# Designing a minibinder against MraZ

How can a small helical protein cover oily side chains without stranding the charges around them? This site on MraZ, a transcriptional regulator from unclassified Gammaproteobacteria, posed that problem by mixing leucines and isoleucines with acidic and basic residues. All structures and binding outcomes here came from computer prediction, and none was measured experimentally.

Target sequence, possibly one domain of the protein: MFKGIHNMNLDGKGRLTIPSKYRSTIIDQVNGNMVITIDSEEKCLLLYPSTAWGKIQDKINNLPSFNKNAKRIQRLLIGHAEDLEMDSSGRVLISKPLINFAEMTKKITLIGQGEKFEIWSDDIWNSRVNKWRSEETDESQESVLSDIII

Starting 93-residue binder: SEDAREFFRLLDRLMSSEEAQEDPAVYRRLKELAKRLNLERYGRLFLRMFRFVFSTGSARAFLLLVEFQDAVEEGDYERADEAFREFRRRYGQ

Backbone model:
């Protein structure tokens, strides 16, 4: 669904512009309603159409409440989640706390990732991409155990 | 698919219920469904994906798990392979 790398500027109020090729899809599917949250491991934000987020929230709600790590997932994803509305010009407003979390500057990179976007500072994204390109293919241990259901 | 929904429902039970963890019928059914869904291609690492989420509380790993589940449920194994490969890259071993 969402693909590609889109370089753009965050305006002085903290707004970014959704690429025009996705605006009709977002309006038709979710009437411009979106949800944004943090990534727990990267300094980036995750932006979902509201229906895609609804599926994630349903799975979060079914996590076992007795597990402290499940509660951690709930707190990170739901606790940082904010409702957004894409306006008629395709813009979404990102809150100051989320801008600060992702260390966003004026130059940002929006990455299409299937059912979501990732929002990165341009500097952090370029540094991360260079790191990935310089990494050798890791030897991974492959288990050949076809009977792995414990 | 219906098989995929049953498979992930049983995995969710396994991760959330000690009773299910002690039930051999749950494991037999999961193995049967894994064969029908062509999930044996991932070996035991897809079960590690589910356990990793609950053992670490990683929200990123949880989102990768959701992407993998959704892809398998839709029969989109190219997308499932991508999510699984990304999980392996980040958390492998």

Each design was built on the best one so far, called the baseline, and compared with it. All mutations were in the binder.

## The central helices and their acidic neighbors

The first design combined F62D and D70Y. Binder Phe62 had rested against target Lys59, Ile60, Leu63, Ile73 and Leu77, while Asp70 formed a salt bridge with that lysine. The pair was predicted to weaken binding, and no reliable complex emerged. Burying a carboxylate among hydrocarbons was probably costly, though the removed salt bridge may also have mattered.

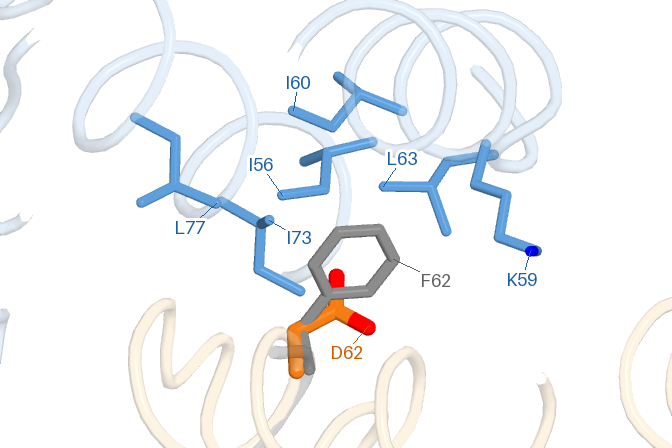
F62D laid onto the baseline pose near target Lys59, Ile60, Leu63, Ile73 and Leu77, with the old side chain gray, the new one orange and target residues blue. Here and below, any dashes link polar atoms that lie close in one sampled model; the text counts only contacts that most of the models share.

R51M and S55N changed Arg51, which had no lasting target contact, and Ser55, which shared a backbone hydrogen bond with target Asn69. This design ranked about level with the baseline and was not kept. Its placement was uncertain, leaving no contacts to explain the tie.

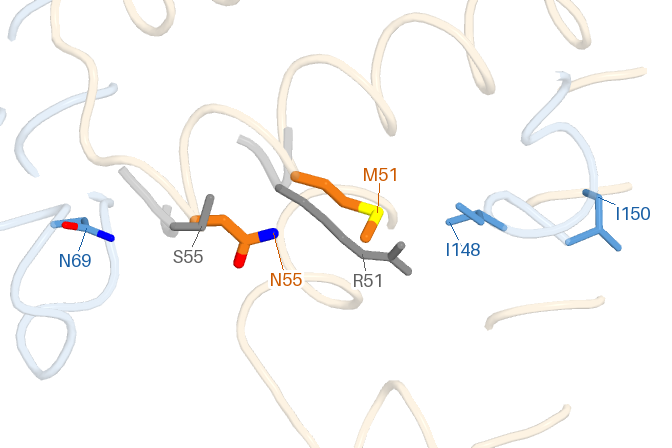
S55N and R51M with target Asn69, Ile148 and Ile150.

Next came E40T and R90K. Binder Glu40 made no regular contact, whereas Arg90 paired with target Glu41 and Glu42 and lay near the like-charged Arg128. The design ranked lower, with no dependable binding mode. Lysine kept the charge but may have bridged the acids less well than arginine's broad guanidinium group.

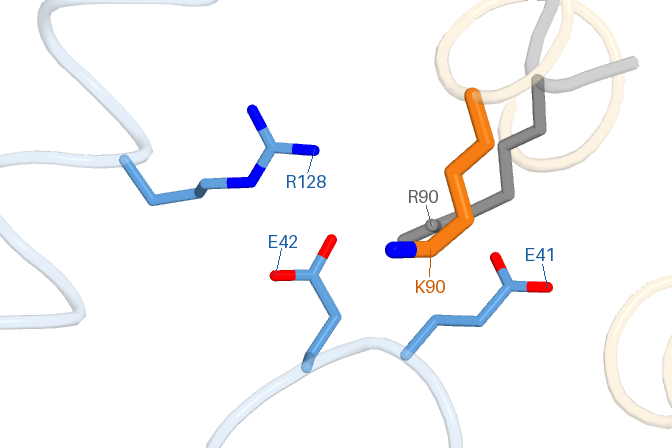
R90K laid onto the baseline pose beside target Glu41, Glu42 and Arg128.

F54G and L63D replaced two hydrophobic residues. Phe54 had touched target Leu63 and shared a backbone hydrogen bond with Asn69, and the binder's own Leu63 had met target Ile56 and Leu77. The mutations were predicted to impair binding, and the docking was unresolved. Removing a ring and putting charge against a nonpolar surface were both plausible causes.

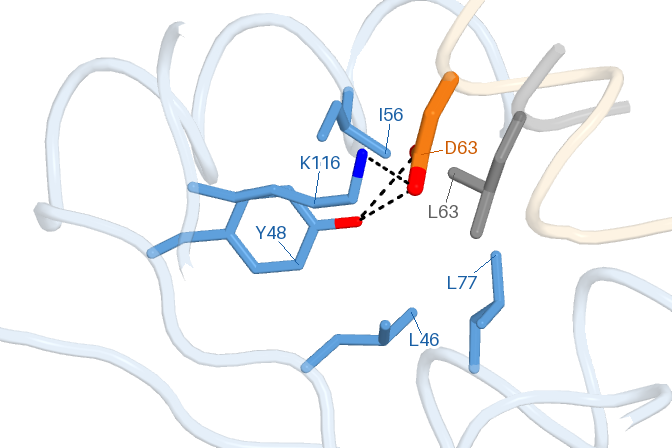
L63D among target Leu46, Tyr48, Ile56, Leu77 and Lys116.

F54Y and F62M altered the two phenylalanines that lay against target Leu63. This combination also ranked lower and gave no trustworthy pose. Both substitutions were chemically mild, suggesting that at least one position depended on shape as well as hydrophobicity.

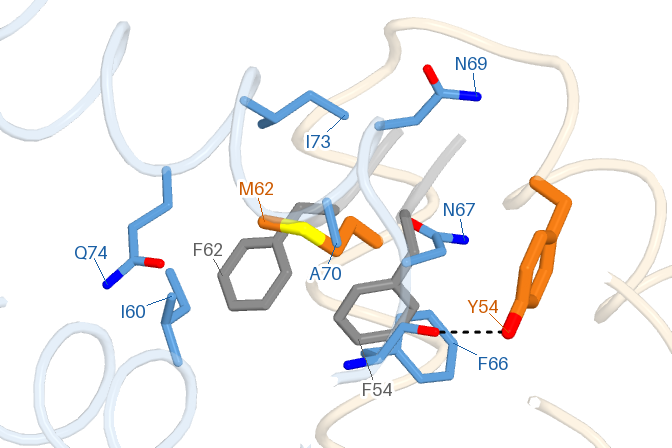
F62M and F54Y near target Ile60, Phe66, Asn69 and Ile73.

## The loop and the start of helix 5

V53T and G57Q changed Val53, which grazed target Asn69 and Ile73, and Gly57, which shared a backbone hydrogen bond with target Arg72. Binding was predicted to weaken, and the binder could not be placed with confidence. Glycine permits backbone angles that other residues resist, and the loop may have needed that freedom.

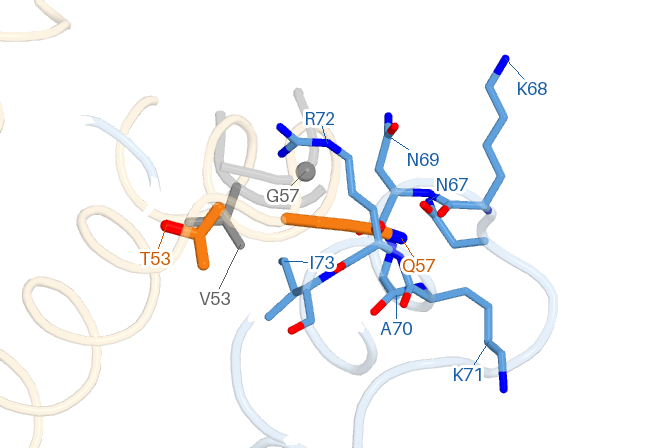
G57Q and V53T laid onto the baseline pose near target Asn69, Arg72 and Ile73.

In A59P with E73K, the outgoing Ala59 had touched target Leu76 and Leu77, while Glu73 had no consistent partner. The design ranked far higher and became the baseline. Pro59 kept both leucines and added target Ser40 and Ile73, while binder Lys73 stayed unengaged. The binder shifted, bringing Asp12 into a salt bridge with target Lys59, Ser16 against Asn62, and Glu18 against Pro64. Binder Arg60 lost its backbone hydrogen bond to Ser40, and Arg90 its packing on Glu42. Proline suits a helix's first turn and may have stiffened it while filling more space, although its effect was not separated from the lysine's.

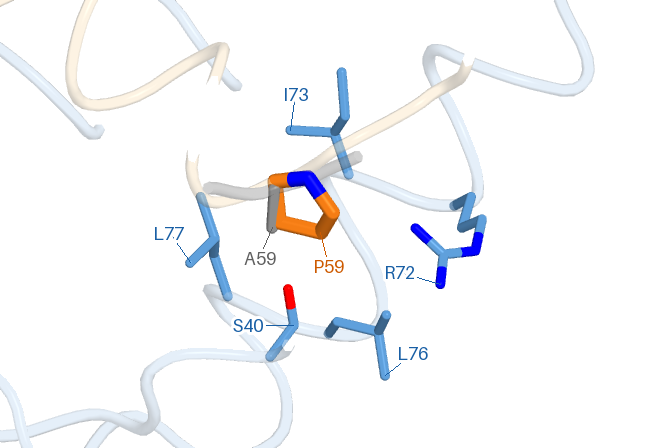
A59P beside target Ser40, Arg72, Ile73, Leu76 and Leu77.

## The hydrophobic patch and outlying contacts

R41K and F62R changed binder Arg41, which brushed target Ile150, and Phe62, still seated in the hydrophobic patch. They were predicted to be severely damaging, and no credible arrangement was found. Arginine at 62 seemed the likelier cause, since it would put a charge among nonpolar residues and near target Lys59.

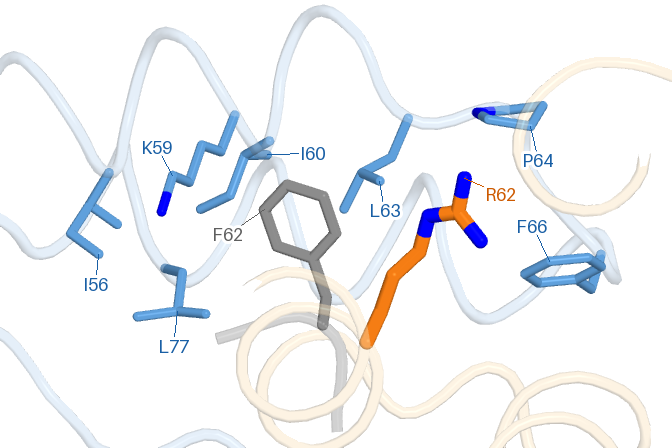
F62R near target Ile56, Lys59, Ile60, Leu63 and Leu77.

D12N neutralized the aspartate paired with target Lys59, and F84H changed a residue with no stable target contact. The pair was predicted to be tolerated, with little change, and the baseline stayed. Asn12 only skimmed the lysine and His84 found no partner. Binder Asp70 took up a salt bridge with Lys59, perhaps compensating.

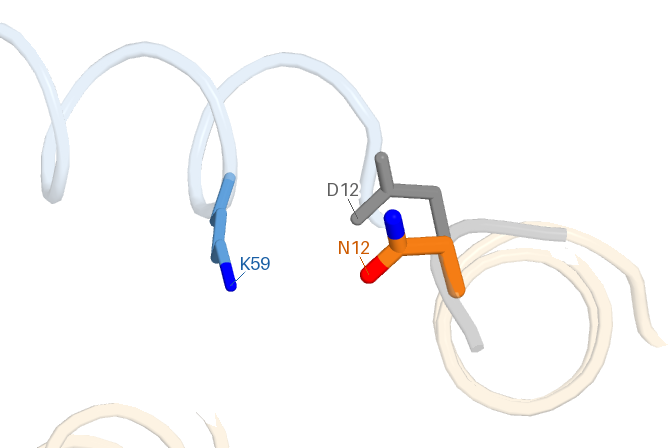
D12N beside target Lys59.

D12L removed the same salt bridge, this time alongside R44M, whose arginine had leaned on target Ile149. The design ranked far lower, without a convincing pose. Because the asparagine design had been tolerated, losing the charge alone seemed insufficient. A greasy residue at 12 or the loss of Arg44 could have been responsible.

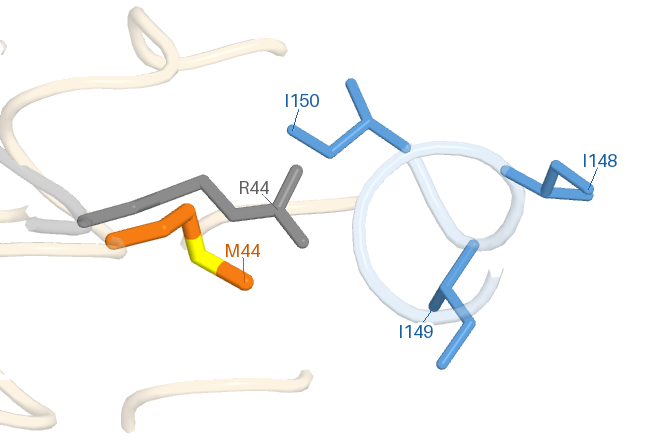
R44M near target Ile148, Ile149 and Ile150.

## Around target Lys55, Lys59 and Pro64

F8H and Q69E changed Phe8, which had no persistent target contact, and Gln69, which hydrogen-bonded to target Lys59. Predicted to strengthen binding, they entered the baseline. Glu69 turned the hydrogen bond into a salt bridge, while His8 remained unengaged. Binder Asp70 now paired with target Lys55, though close to the like-charged Glu115. Adding charge without changing reach was the likeliest source of the gain.

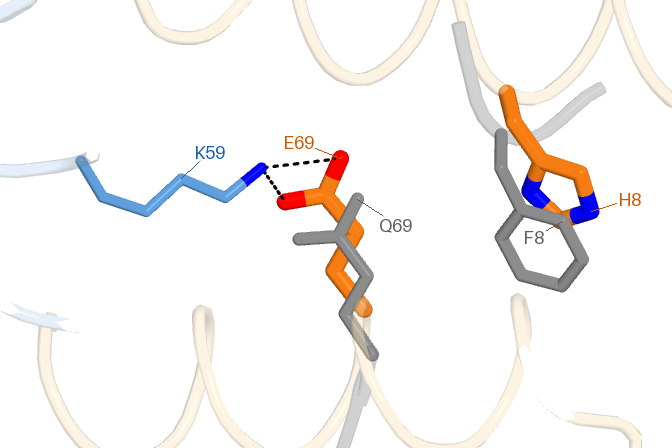
Q69E and F8H with target Lys59.

S16H and Q21M enlarged Ser16, which rested on target Asn62, and replaced Gln21, which just reached Pro64. This design ranked lower. His16 touched both Asn62 and Lys59, and Met21 remained marginal. Binder Asp70 moved away from target Glu115 but lost its bridge to Lys55, and binder Arg79 lost one to Glu115. The added bulk may have cost more in ion pairs than it gained in packing.

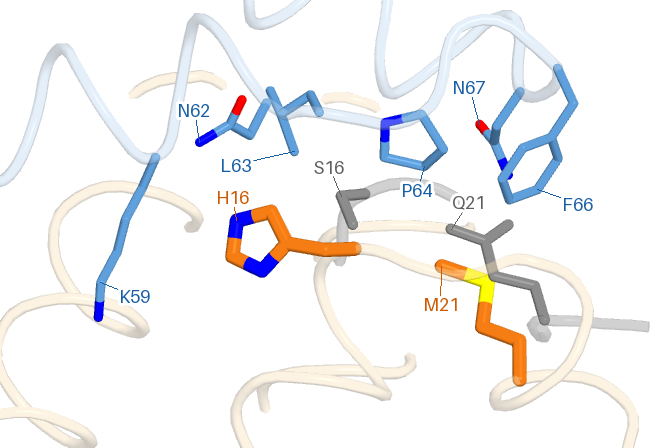
S16H and Q21M near target Lys59, Asn62 and Pro64.

E18Y was paired with G57Q, changing the glutamate against target Pro64 and the glycine bonded to Arg72. Together they were predicted to impair binding greatly. Tyr18 met target Phe66 instead, and Gln57 hydrogen-bonded to Asn69 while lying against it and Arg72. Binder Pro59 and Arg60 regained contacts with Ile73 and Ser40, respectively, but Ser55 lost its backbone bond to Asn69 and Asp70 its bridge to Lys55. The new contacts may have come at the expense of the loop's fit.

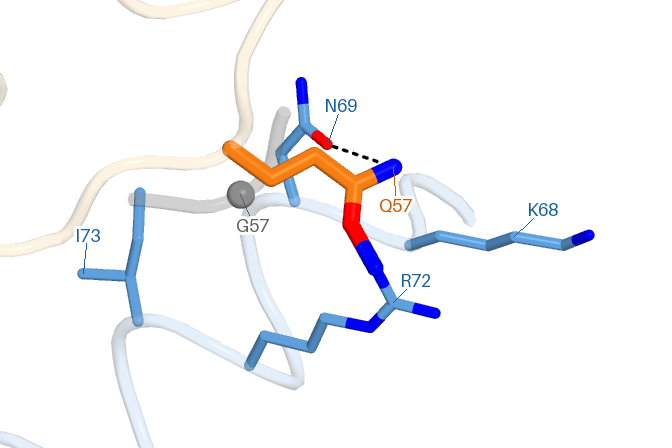
G57Q beside target Lys68, Asn69, Arg72 and Ile73.

E18L and V53F again replaced the glutamate on target Pro64, along with a valine in slight contact with Ile73. The result ranked far lower. Leu18 lay on target Phe66, and Phe53 on Leu63 and Ile73. As the binder shifted, Pro59 reached Ile73, but Phe54 left target Leu63, Phe62 left Leu77, and Ser55 lost its bond to Asn69. The extra ring appeared to crowd out established contacts.

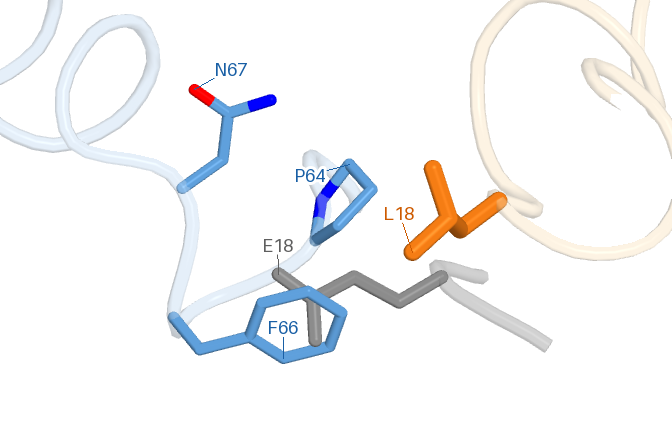
E18L near target Pro64, Phe66 and Asn67.

G57M and E69R changed the glycine at target Arg72 and the glutamate paired with Lys59. Binding was predicted to weaken sharply, and the complex was poorly defined. Arginine would be expected to repel that lysine, and methionine may have strained the loop.

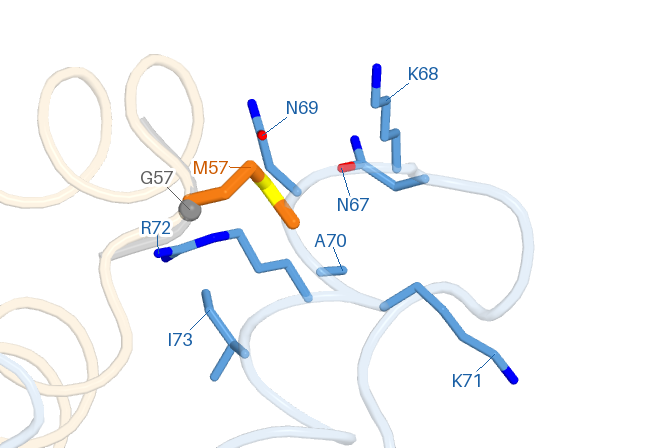
G57M laid onto the baseline pose near target Asn69, Arg72 and Ile73.

E18D shortened the acid on target Pro64, while D70L replaced the aspartate lying between its partner Lys55 and the like-charged Glu115. The pair was predicted to be advantageous and was carried forward. Asp18 touched both Pro64 and Phe66, and Leu70 lay against Lys55. Leucine plausibly relieved repulsion while covering the lysine's hydrocarbon stem, and binder Glu74 offered Lys55 a salt bridge. Neither mutation was tested alone.

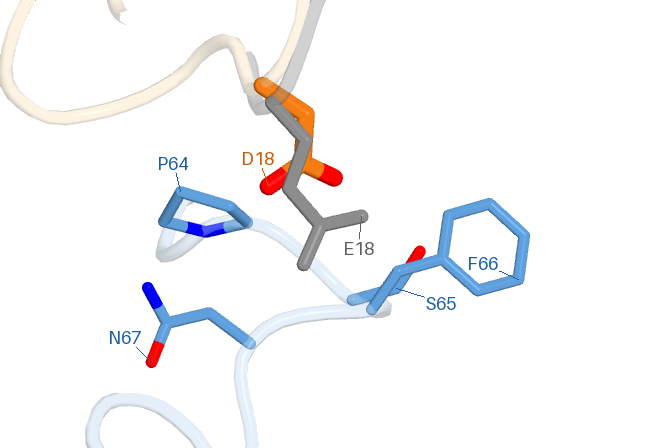
E18D beside target Pro64, Ser65, Phe66 and Asn67.

## The assembled interface

The best design carried F8H, E18D, A59P, Q69E, D70L and E73K. It ranked far higher than the start, with a confidently predicted interface.

Final sequence: SEDAREFHRLLDRLMSSDEAQEDPAVYRRLKELAKRLNLERYGRLFLRMFRFVFSTGSPRAFLLLVEFELAVKEGDYERADEAFREFRRRYGQ

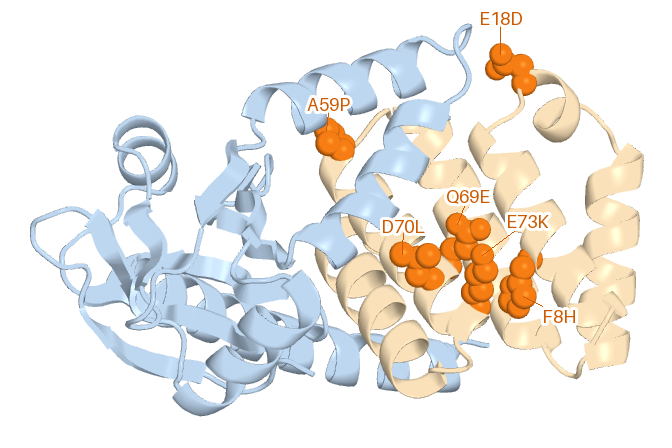
The whole final complex, with the target pale blue, the binder pale orange and side chains that differ from the start as orange spheres.

## What MraZ wanted from a binder

The predictions favored a closely fitted nonpolar center: binder Phe54, Pro59, Phe62, Leu63 and Val66 covering target Ile56, Ile60, Leu63, Ile73, Leu76 and Leu77. Beside it, they favored glycine at 57 and the backbone hydrogen bonds from this region to target Asn69 and Arg72.

Around the rim, the favored pattern was complementary charge. Binder Asp12 and Glu69 met target Lys59, Glu67 met Lys116, and Glu74 met Lys55. Binder Arg60, Arg79 and Arg90 served the target acids Asp39, Glu41, Glu115 and Glu118, with Ser58 and Tyr91 hydrogen-bonding to Glu41. Small polar residues suited binder positions 16 and 18, and leucine suited 70.

The predictions argued against charge at binder positions 62 and 63, replacing either central phenylalanine, bulk at 53 or 57, and a positive residue at 69. Because mutations always came in pairs, these single-position preferences remained inferences.